# Antibody variants against a winged helix-turn-helix protein

The antibody Fv examined here covers two adjoining surfaces of a winged helix-turn-helix domain-containing protein from Bacteroidales: a helical face mixing nonpolar and charged side chains, and a largely hydrophobic C-terminal tail.

Target: MNKIQIGENAGIVWNKLKDNRHWEYEDLKSATGLTDRDLNAAIGWLAREDKIDFDVNEHGDRIFLTVNIFIG

Starting design: VH: QVQLVQSGAEVKKPGASVKVSCKGSGYGFAVHNMHWVRQAPGQRLEWIGEIFPLLGEPKYNQKFKGRVTLTVDISASTAYMELSSLRSEDTAVYYCARESFMRNDQIWGQGTLVTVSS VL: DVVMTQSPLSLPVTPGEPASISCRSSQSLEDIYGANWLNWYLQKPGQSPQLLIYGASKRVSGVPDRFSGSGSGTDFTLKISRVEAEDVGVYYCMQTMQSPGTFGQGTKVEIK

Modelled complex:
Amino acid sequence: MNKIQIGENAGIVWNKLKDNRHWEYEDLKSATGLTDRDLNAAIGWLAREDKIDFDVNEHGDRIFLTVNIFIG
Amino acid sequence: QVQLVQSGAEVKKPGASVKVSCKGSGYGFAVHNMHWVRQAPGQRLEWIGEIFPLLGEPKYNQKFKGRVTLTVDISASTAYMELSSLRSEDTAVYYCARESFMRNDQIWGQGTLVTVSS
Amino acid sequence: DVVMTQSPLSLPVTPGEPASISCRSSQSLEDIYGANWLNWYLQKPGQSPQLLIYGASKRVSGVPDRFSGSGSGTDFTLKISRVEAEDVGVYYCMQTMQSPGTFGQGTKVEIK
Repeated sequence: MNKIQIGENAGIVWNKLKDNRHWEYEDLKSATGLTDRDLNAAIGWLAREDKIDFDVNEHGDRIFLTVNIFIG
Repeated sequence: QVQLVQSGAEVKKPGASVKVSCKGSGYGFAVHNMHWVRQAPGQRLEWIGEIFPLLGEPKYNQKFKGRVTLTVDISASTAYMELSSLRSEDTAVYYCARESFMRNDQIWGQGTLVTVSS
Repeated sequence: DVVMTQSPLSLPVTPGEPASISCRSSQSLEDIYGANWLNWYLQKPGQSPQLLIYGASKRVSGVPDRFSGSGSGTDFTLKISRVEAEDVGVYYCMQTMQSPGTFGQGTKVEIK
């Protein structure tokens, strides 16, 4: 794992989150095809950059974008 | 500096195709979505589609389904939009635009005029 | 597709005076979490569009605080508290709640 790979994985995660959903972790993992290690590193990067936030349901944390600067 | 530079103006006949290029510089091309938007004279801006360069995954406005193809060449940091079966109503300025999850901004190209006339 | 309707379509203003632009959508732009998926753009003469406001009310970094956005659901407003000469151009609202994202007709702001 390196900085370039973390940045690329952050882009992959960002692209899944653009659908306006609050994603359960396992759904996001399945949709991105990332391992837990790679997915959590990308989530940590996005969270540190203040691009995502979390809420909770009965299945655990959900992940969603806090920035909606989309063009399409 | 972040910059998108588009190919020059095109004049085409009905039924032909056009391929517009958009070269990005000054940012991580592979991980930022590139969008295509057009503006016909006296008309609204209209979203055509987008592509995620790293995975080559396009998404299209259904209005253009079957006539538009979005591609990228990552090694050249260039995105392409090809529009086929051109009609006179396709006459417009075509823009590429990049959204950035890193900067909370958008950068737009200078626009490419495509004129379709008999 | 979601239809976006702006008013007025032409807005001559005196420098230093306020300006207000309305944008209405044919469907709610508010998601189940209360966020509104509406952007405002300015296209200055001879230039490409530039994003001013996202999320109905959030200014892009570097956009002067004389620009403010408000509204929710189907009814949104862009206000310029004191219009300056550099503010002339065409303003567009755009929704990104539903694909395809769609734009309003534009409001041309010019100095009278």

All structures and binding outcomes are computational predictions, and none has been measured. Numbering is sequential along each chain. Binder residues are marked VH or VL, and unmarked residues belong to the target. Each variant is built on the best design so far, called the reference, which is initially the starting design.

## VH Ser100 to Asp and VL Gly101 to Ile

This variant comes out behind the reference in the prediction. In CDR-H3, VH Asp100 loses serine's marginal contact with Ile69. VL Ile101 in CDR-L3 packs against Ile71, but VH Trp47 loses that contact and two hydrogen bonds to the tail's backbone disappear, suggesting that the added bulk displaces the tail.

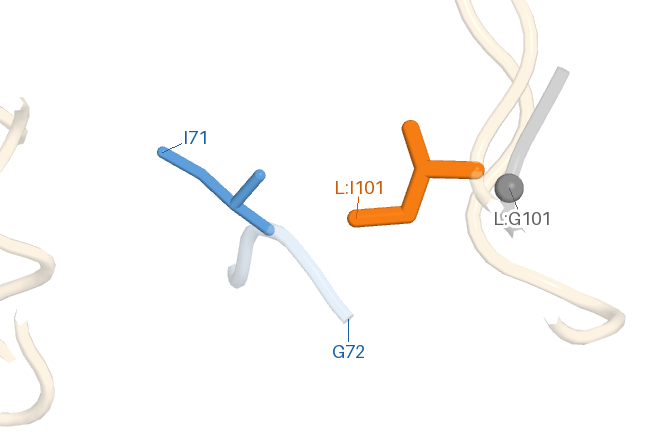
VL Gly101 to Ile, with the old residue gray, the new one orange, and target Ile71 and Gly72 blue. Here and below, any dashes link polar atoms that lie close in one sampled model; the text counts only contacts that most of the models share.

## VH Ser100 to Asp and VH Met102 to Leu

These CDR-H3 mutations leave the score about level and are not kept. VH Leu102 rests against Trp45 as methionine does, while VH Asp100, like serine, only grazes Ile69.

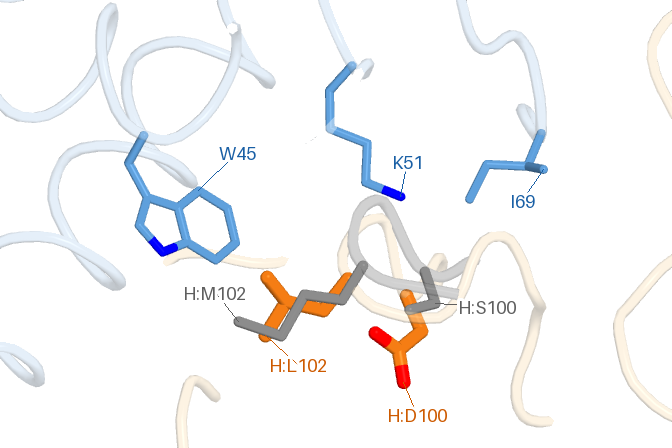
VH Ser100 to Asp and VH Met102 to Leu, with target Trp45, Lys51 and Ile69.

## VH Leu54 to Asn and VL Gly55 to His

The pair is predicted to destabilize the complex. VL His55 in CDR-L2 adds contacts along Thr66 to Asn68, although VL Asn36 loses its hydrogen bond to Asn68. In CDR-H2, polar VH Asn54 gives up most of leucine's packing against Ile12, a plausible cost.

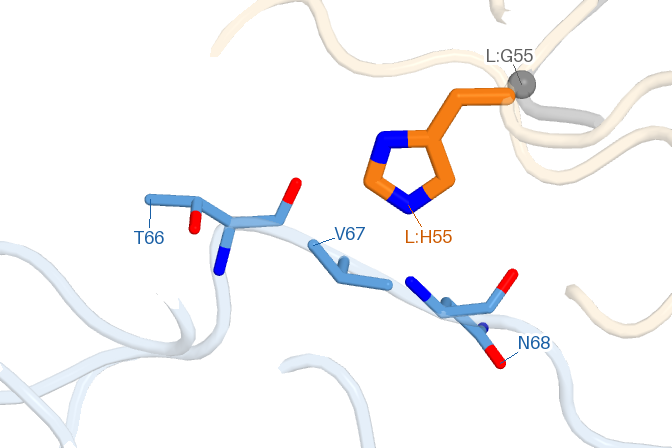
VL Gly55 to His, with target Thr66, Val67 and Asn68.

## VH Gln106 to Met and VL Gly101 to Thr

The prediction is essentially a tie, so the reference stands. VH Met106 in CDR-H3 packs against Ile69 and Phe70 but lacks glutamine's hydrogen bond to the Ile69 backbone. VL Thr101 gains hydrogen bonds to the backbone of Ile71, which loses contact with VH His35 and VH Trp47. Gains and losses may cancel.

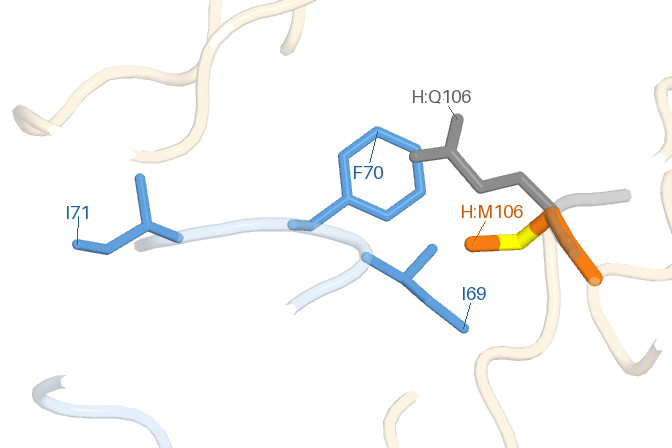
VH Gln106 to Met, with target Ile69, Phe70 and Ile71.

## VH Phe52 to Leu and VH Phe101 to Ser

This variant is inferior by the score. In the reference, VH Phe52 in CDR-H2 covers Gly11, Ile12 and Asn15, while VH Phe101 in CDR-H3 nestles among Ala10, Gly11, Trp14, Trp45 and Leu46. Removing both rings probably sacrifices this packing, but the variant cannot be placed reliably on the target.

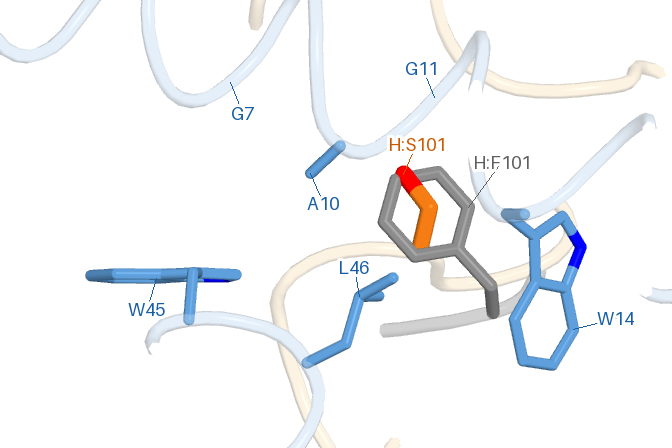
VH Phe101 to Ser, with target residues including Trp14, Trp45 and Leu46.

## VH Met102 to Ile and VL Tyr33 to His

The variant comes out ahead in the prediction, and both mutations enter the reference. VH Ile102 preserves the Trp45 contact. In CDR-L1, VL His33 keeps tyrosine's contact with His22 and also reaches Phe64, while VL Ile32 now meets His22. The smaller ring may fit better, though neither mutation is tested alone.

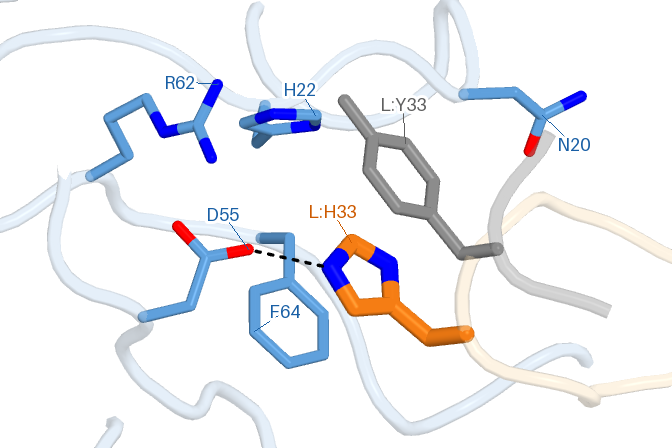
VL Tyr33 to His, with target residues including His22, Asp55 and Phe64.

## VL His33 to Tyr and VL Met97 to Leu

By the score, this combination is inferior to the new reference. The restored VL Tyr33 contacts Arg21 and hydrogen-bonds to the His22 backbone, but the Phe64 contact disappears, as does the packing of VL Ile32 against His22. VL Leu97 in CDR-L3 loses methionine's faint contact with Asn20.

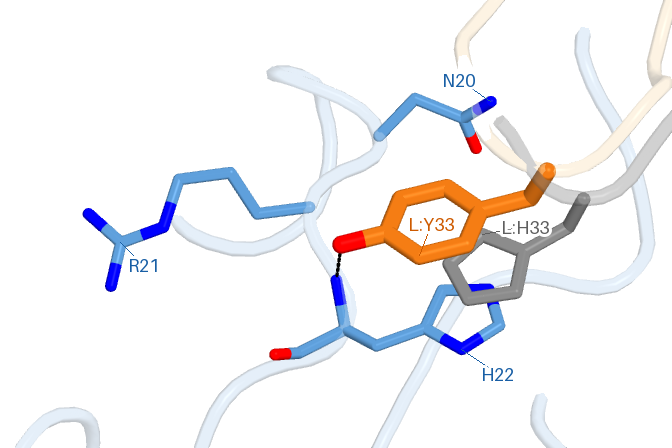
VL His33 to Tyr near target Asn20, Arg21 and His22, with the old binder superimposed on the new pose.

## VL Asn36 to Gln and VL Tyr54 to Val

Together these mutations are predicted to destabilize the complex. VL Gln36 in CDR-L1 loses the hydrogen bond that asparagine's backbone makes to Asn68. In the framework, VL Val54 still meets Ile69, though it presumably covers less of the tail than tyrosine does.

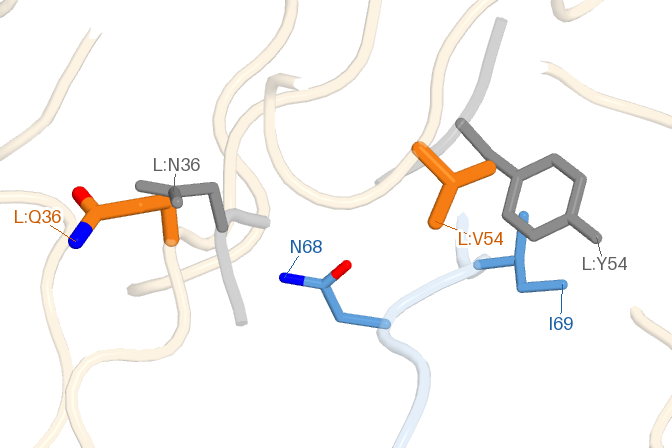
VL Asn36 to Gln and VL Tyr54 to Val, with target Asn68 and Ile69.

## VH Glu50 to Gln and VL Trp37 to Leu

Here the variant falls far behind in the prediction. Neutral VH Gln50 in CDR-H2 cannot form glutamate's salt bridge with Lys18. In CDR-L1, VL Trp37 spans Asn20, Leu65, Val67, Asn68 and Phe70, whereas leucine reaches only Asn68. Either loss could be substantial.

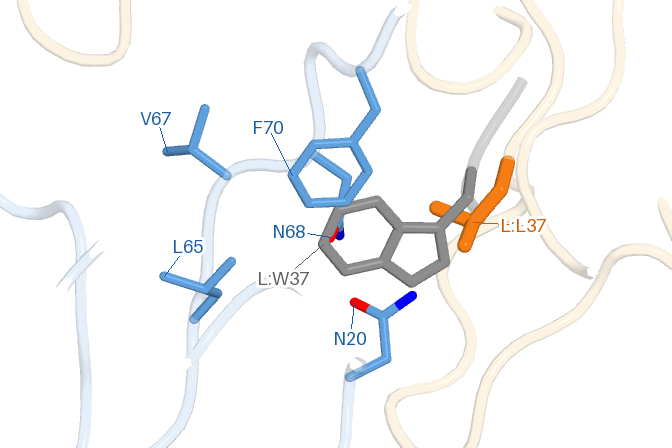
VL Trp37 to Leu, with target Asn20, Leu65, Val67, Asn68 and Phe70.

## VH Leu54 to Asp and VL Tyr54 to Met

A large destabilization is predicted. VH Asp54 abandons Ile12, and VH Phe101 loses contact with Trp45, while VL Met54 retains Ile69. A charge beside hydrophobic Ile12 is a likely liability, although losing the tyrosine ring may contribute.

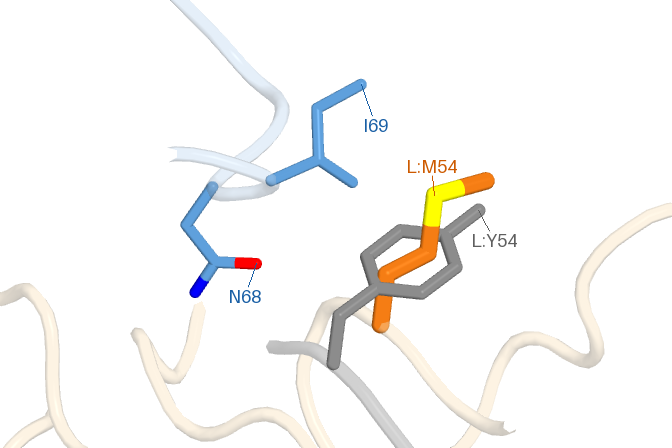
VL Tyr54 to Met, with target Asn68 and Ile69.

## VH Ala97 to Val and VL Asn39 to Ile

The score hardly moves, and neither mutation is kept. VH Val97 in CDR-H3 packs against Ile71 and VL Ile39 in CDR-L1 against Ile69, where their predecessors only brush the tail. The contacts do not explain why this extra packing brings no gain.

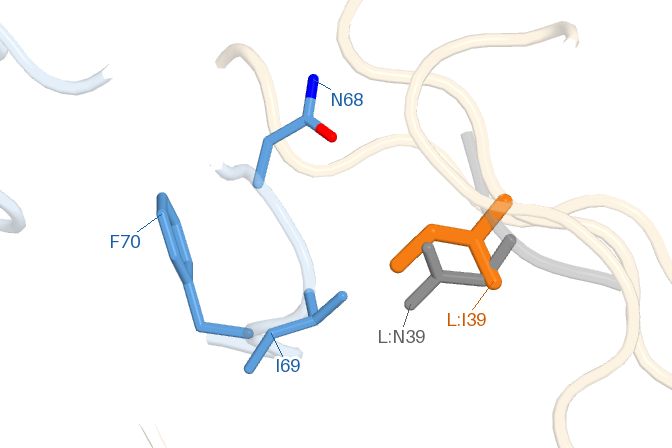
VL Asn39 to Ile, with target Asn68, Ile69 and Phe70.

## VH His35 to Phe and VL Asn39 to Phe

This pair is greatly inferior by the score. VH Phe35 in CDR-H1 keeps the Ile71 contact, and VL Phe39 lies against Asn68 and Ile69. However, VH Asn33 loses its hydrogen bond to Asn15 and VH Gln106 parts from Ile71, suggesting that the new rings crowd their neighbors.

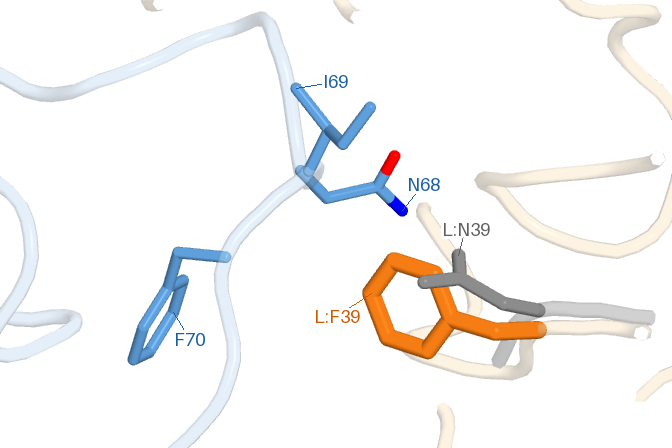
VL Asn39 to Phe, with target Asn68, Ile69 and Phe70.

## VL His33 to Val and VL Trp37 to His

The prediction puts this variant behind the reference. VL Val33 keeps Phe64 but loses His22. VL His37 hydrogen-bonds to Asn68 yet gives up tryptophan's other partners, so a polar bond appears to be a poor substitute for broad coverage.

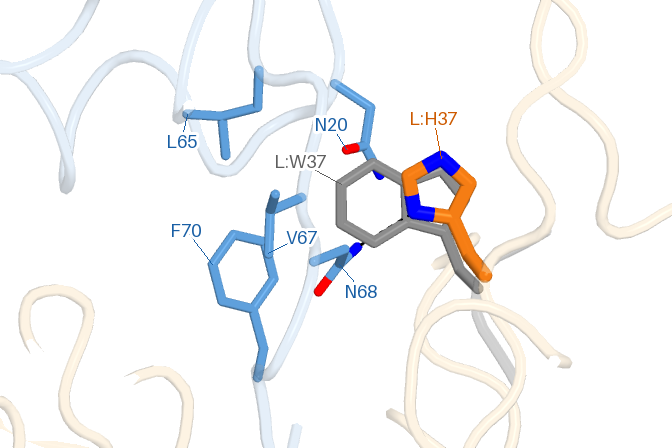
VL Trp37 to His, with target Asn20, Leu65, Val67, Asn68 and Phe70.

## VH Glu50 to Trp and VL Thr96 to Trp

These mutations are predicted to destabilize the complex. VH Trp50 replaces the salt bridge with packing against Asn15 and Lys18. VL Trp96 in CDR-L3 keeps Phe70 and adds contacts with Arg21 and Gly72. The added surface probably cannot compensate for the lost charge pair.

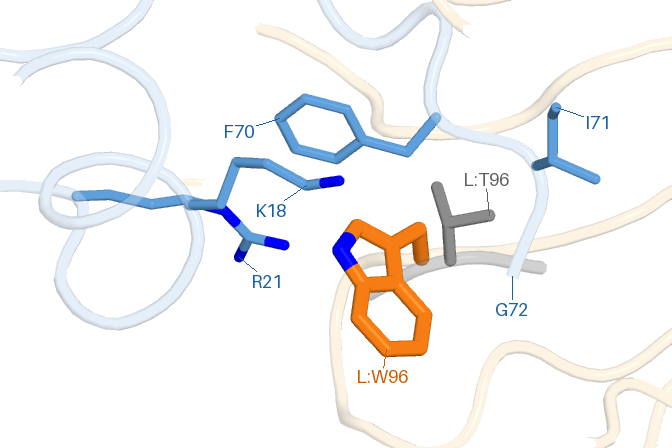
VL Thr96 to Trp, with target residues including Arg21, Phe70 and Gly72.

## VH Gly28 to Tyr and VH Arg103 to Lys

Superior by the score, this variant becomes the reference. VH Tyr28 in CDR-H1 packs against and hydrogen-bonds to Glu8, where glycine makes no lasting contact. Neither arginine nor lysine at VH 103 in CDR-H3 steadily engages the target, so tyrosine is the likelier, though unproven, contributor.

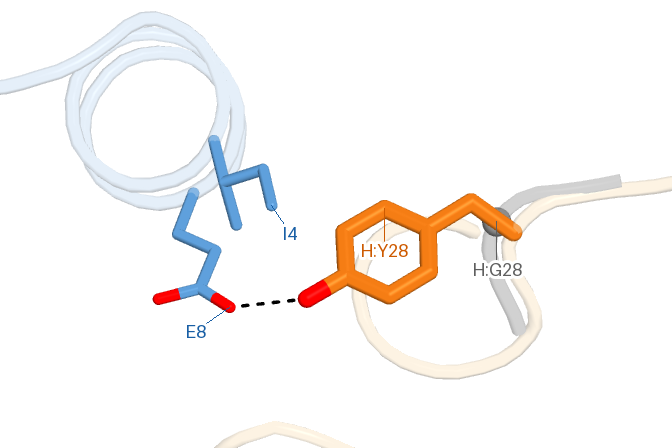
VH Gly28 to Tyr, with target Ile4 and Glu8.

## VH Val31 to Ile and VH Pro58 to Ala

The pair is predicted to stabilize the complex and is carried forward. The longer VH Ile31 in CDR-H1 keeps Glu8 and also reaches Gly7. VH Ala58, like proline, has no persistent target contact but might let CDR-H2 adjust. Elsewhere, VH Leu55 meets Ile12, VL Leu51 meets Ile69, and VL Asn39 hydrogen-bonds to the Asn68 backbone.

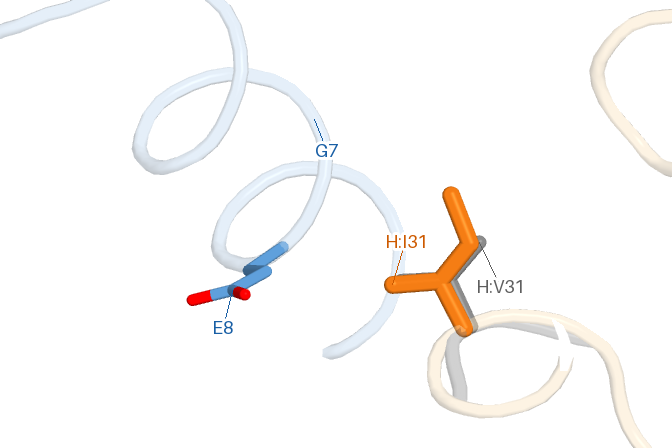
VH Val31 to Ile, with target Gly7 and Glu8.

## The resulting design and what the predictions favor

Best design overall: VH: QVQLVQSGAEVKKPGASVKVSCKGSGYYFAIHNMHWVRQAPGQRLEWIGEIFPLLGEAKYNQKFKGRVTLTVDISASTAYMELSSLRSEDTAVYYCARESFIKNDQIWGQGTLVTVSS VL: DVVMTQSPLSLPVTPGEPASISCRSSQSLEDIHGANWLNWYLQKPGQSPQLLIYGASKRVSGVPDRFSGSGSGTDFTLKISRVEAEDVGVYYCMQTMQSPGTFGQGTKVEIK

This design carries VH Tyr28, VH Ile31, VH Ala58, VH Ile102, VH Lys103 and VL His33. It comes out far ahead of the start in the prediction, with a confidently modelled interface.

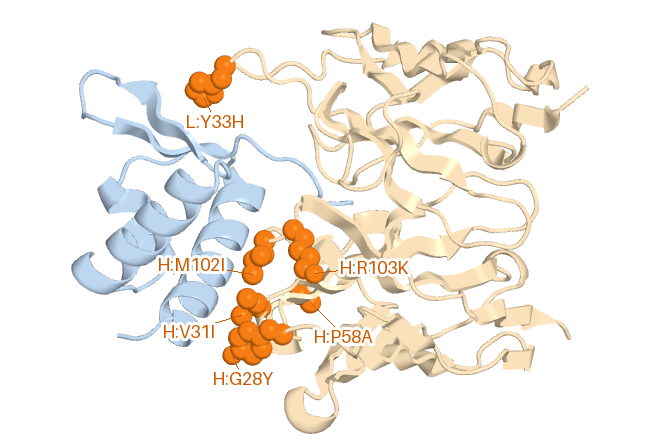
The final complex, with the target pale blue, the binder pale orange, and side chains that differ from the start as orange spheres.

Because the mutations come in pairs, preferences at single positions are inferences. On the helical face, the predictions favor aromatic rings at VH 52 and VH 101, a nonpolar VH 54 against Ile12, and an acidic VH 50 opposite Lys18. VH Tyr28 and VH Ile31 extend the interface around Glu8, while VH 102 accepts several hydrophobic side chains against Trp45.

Along the tail, they favor broad aromatics at VL 37 and VL 54, supported by hydrogen bonds to the target backbone, with histidine at VL 33 near Phe64. They argue against trimming the central aromatic residues, neutralizing VH 50, making VH 54 polar, or adding bulk around the tail at the expense of existing hydrogen bonds.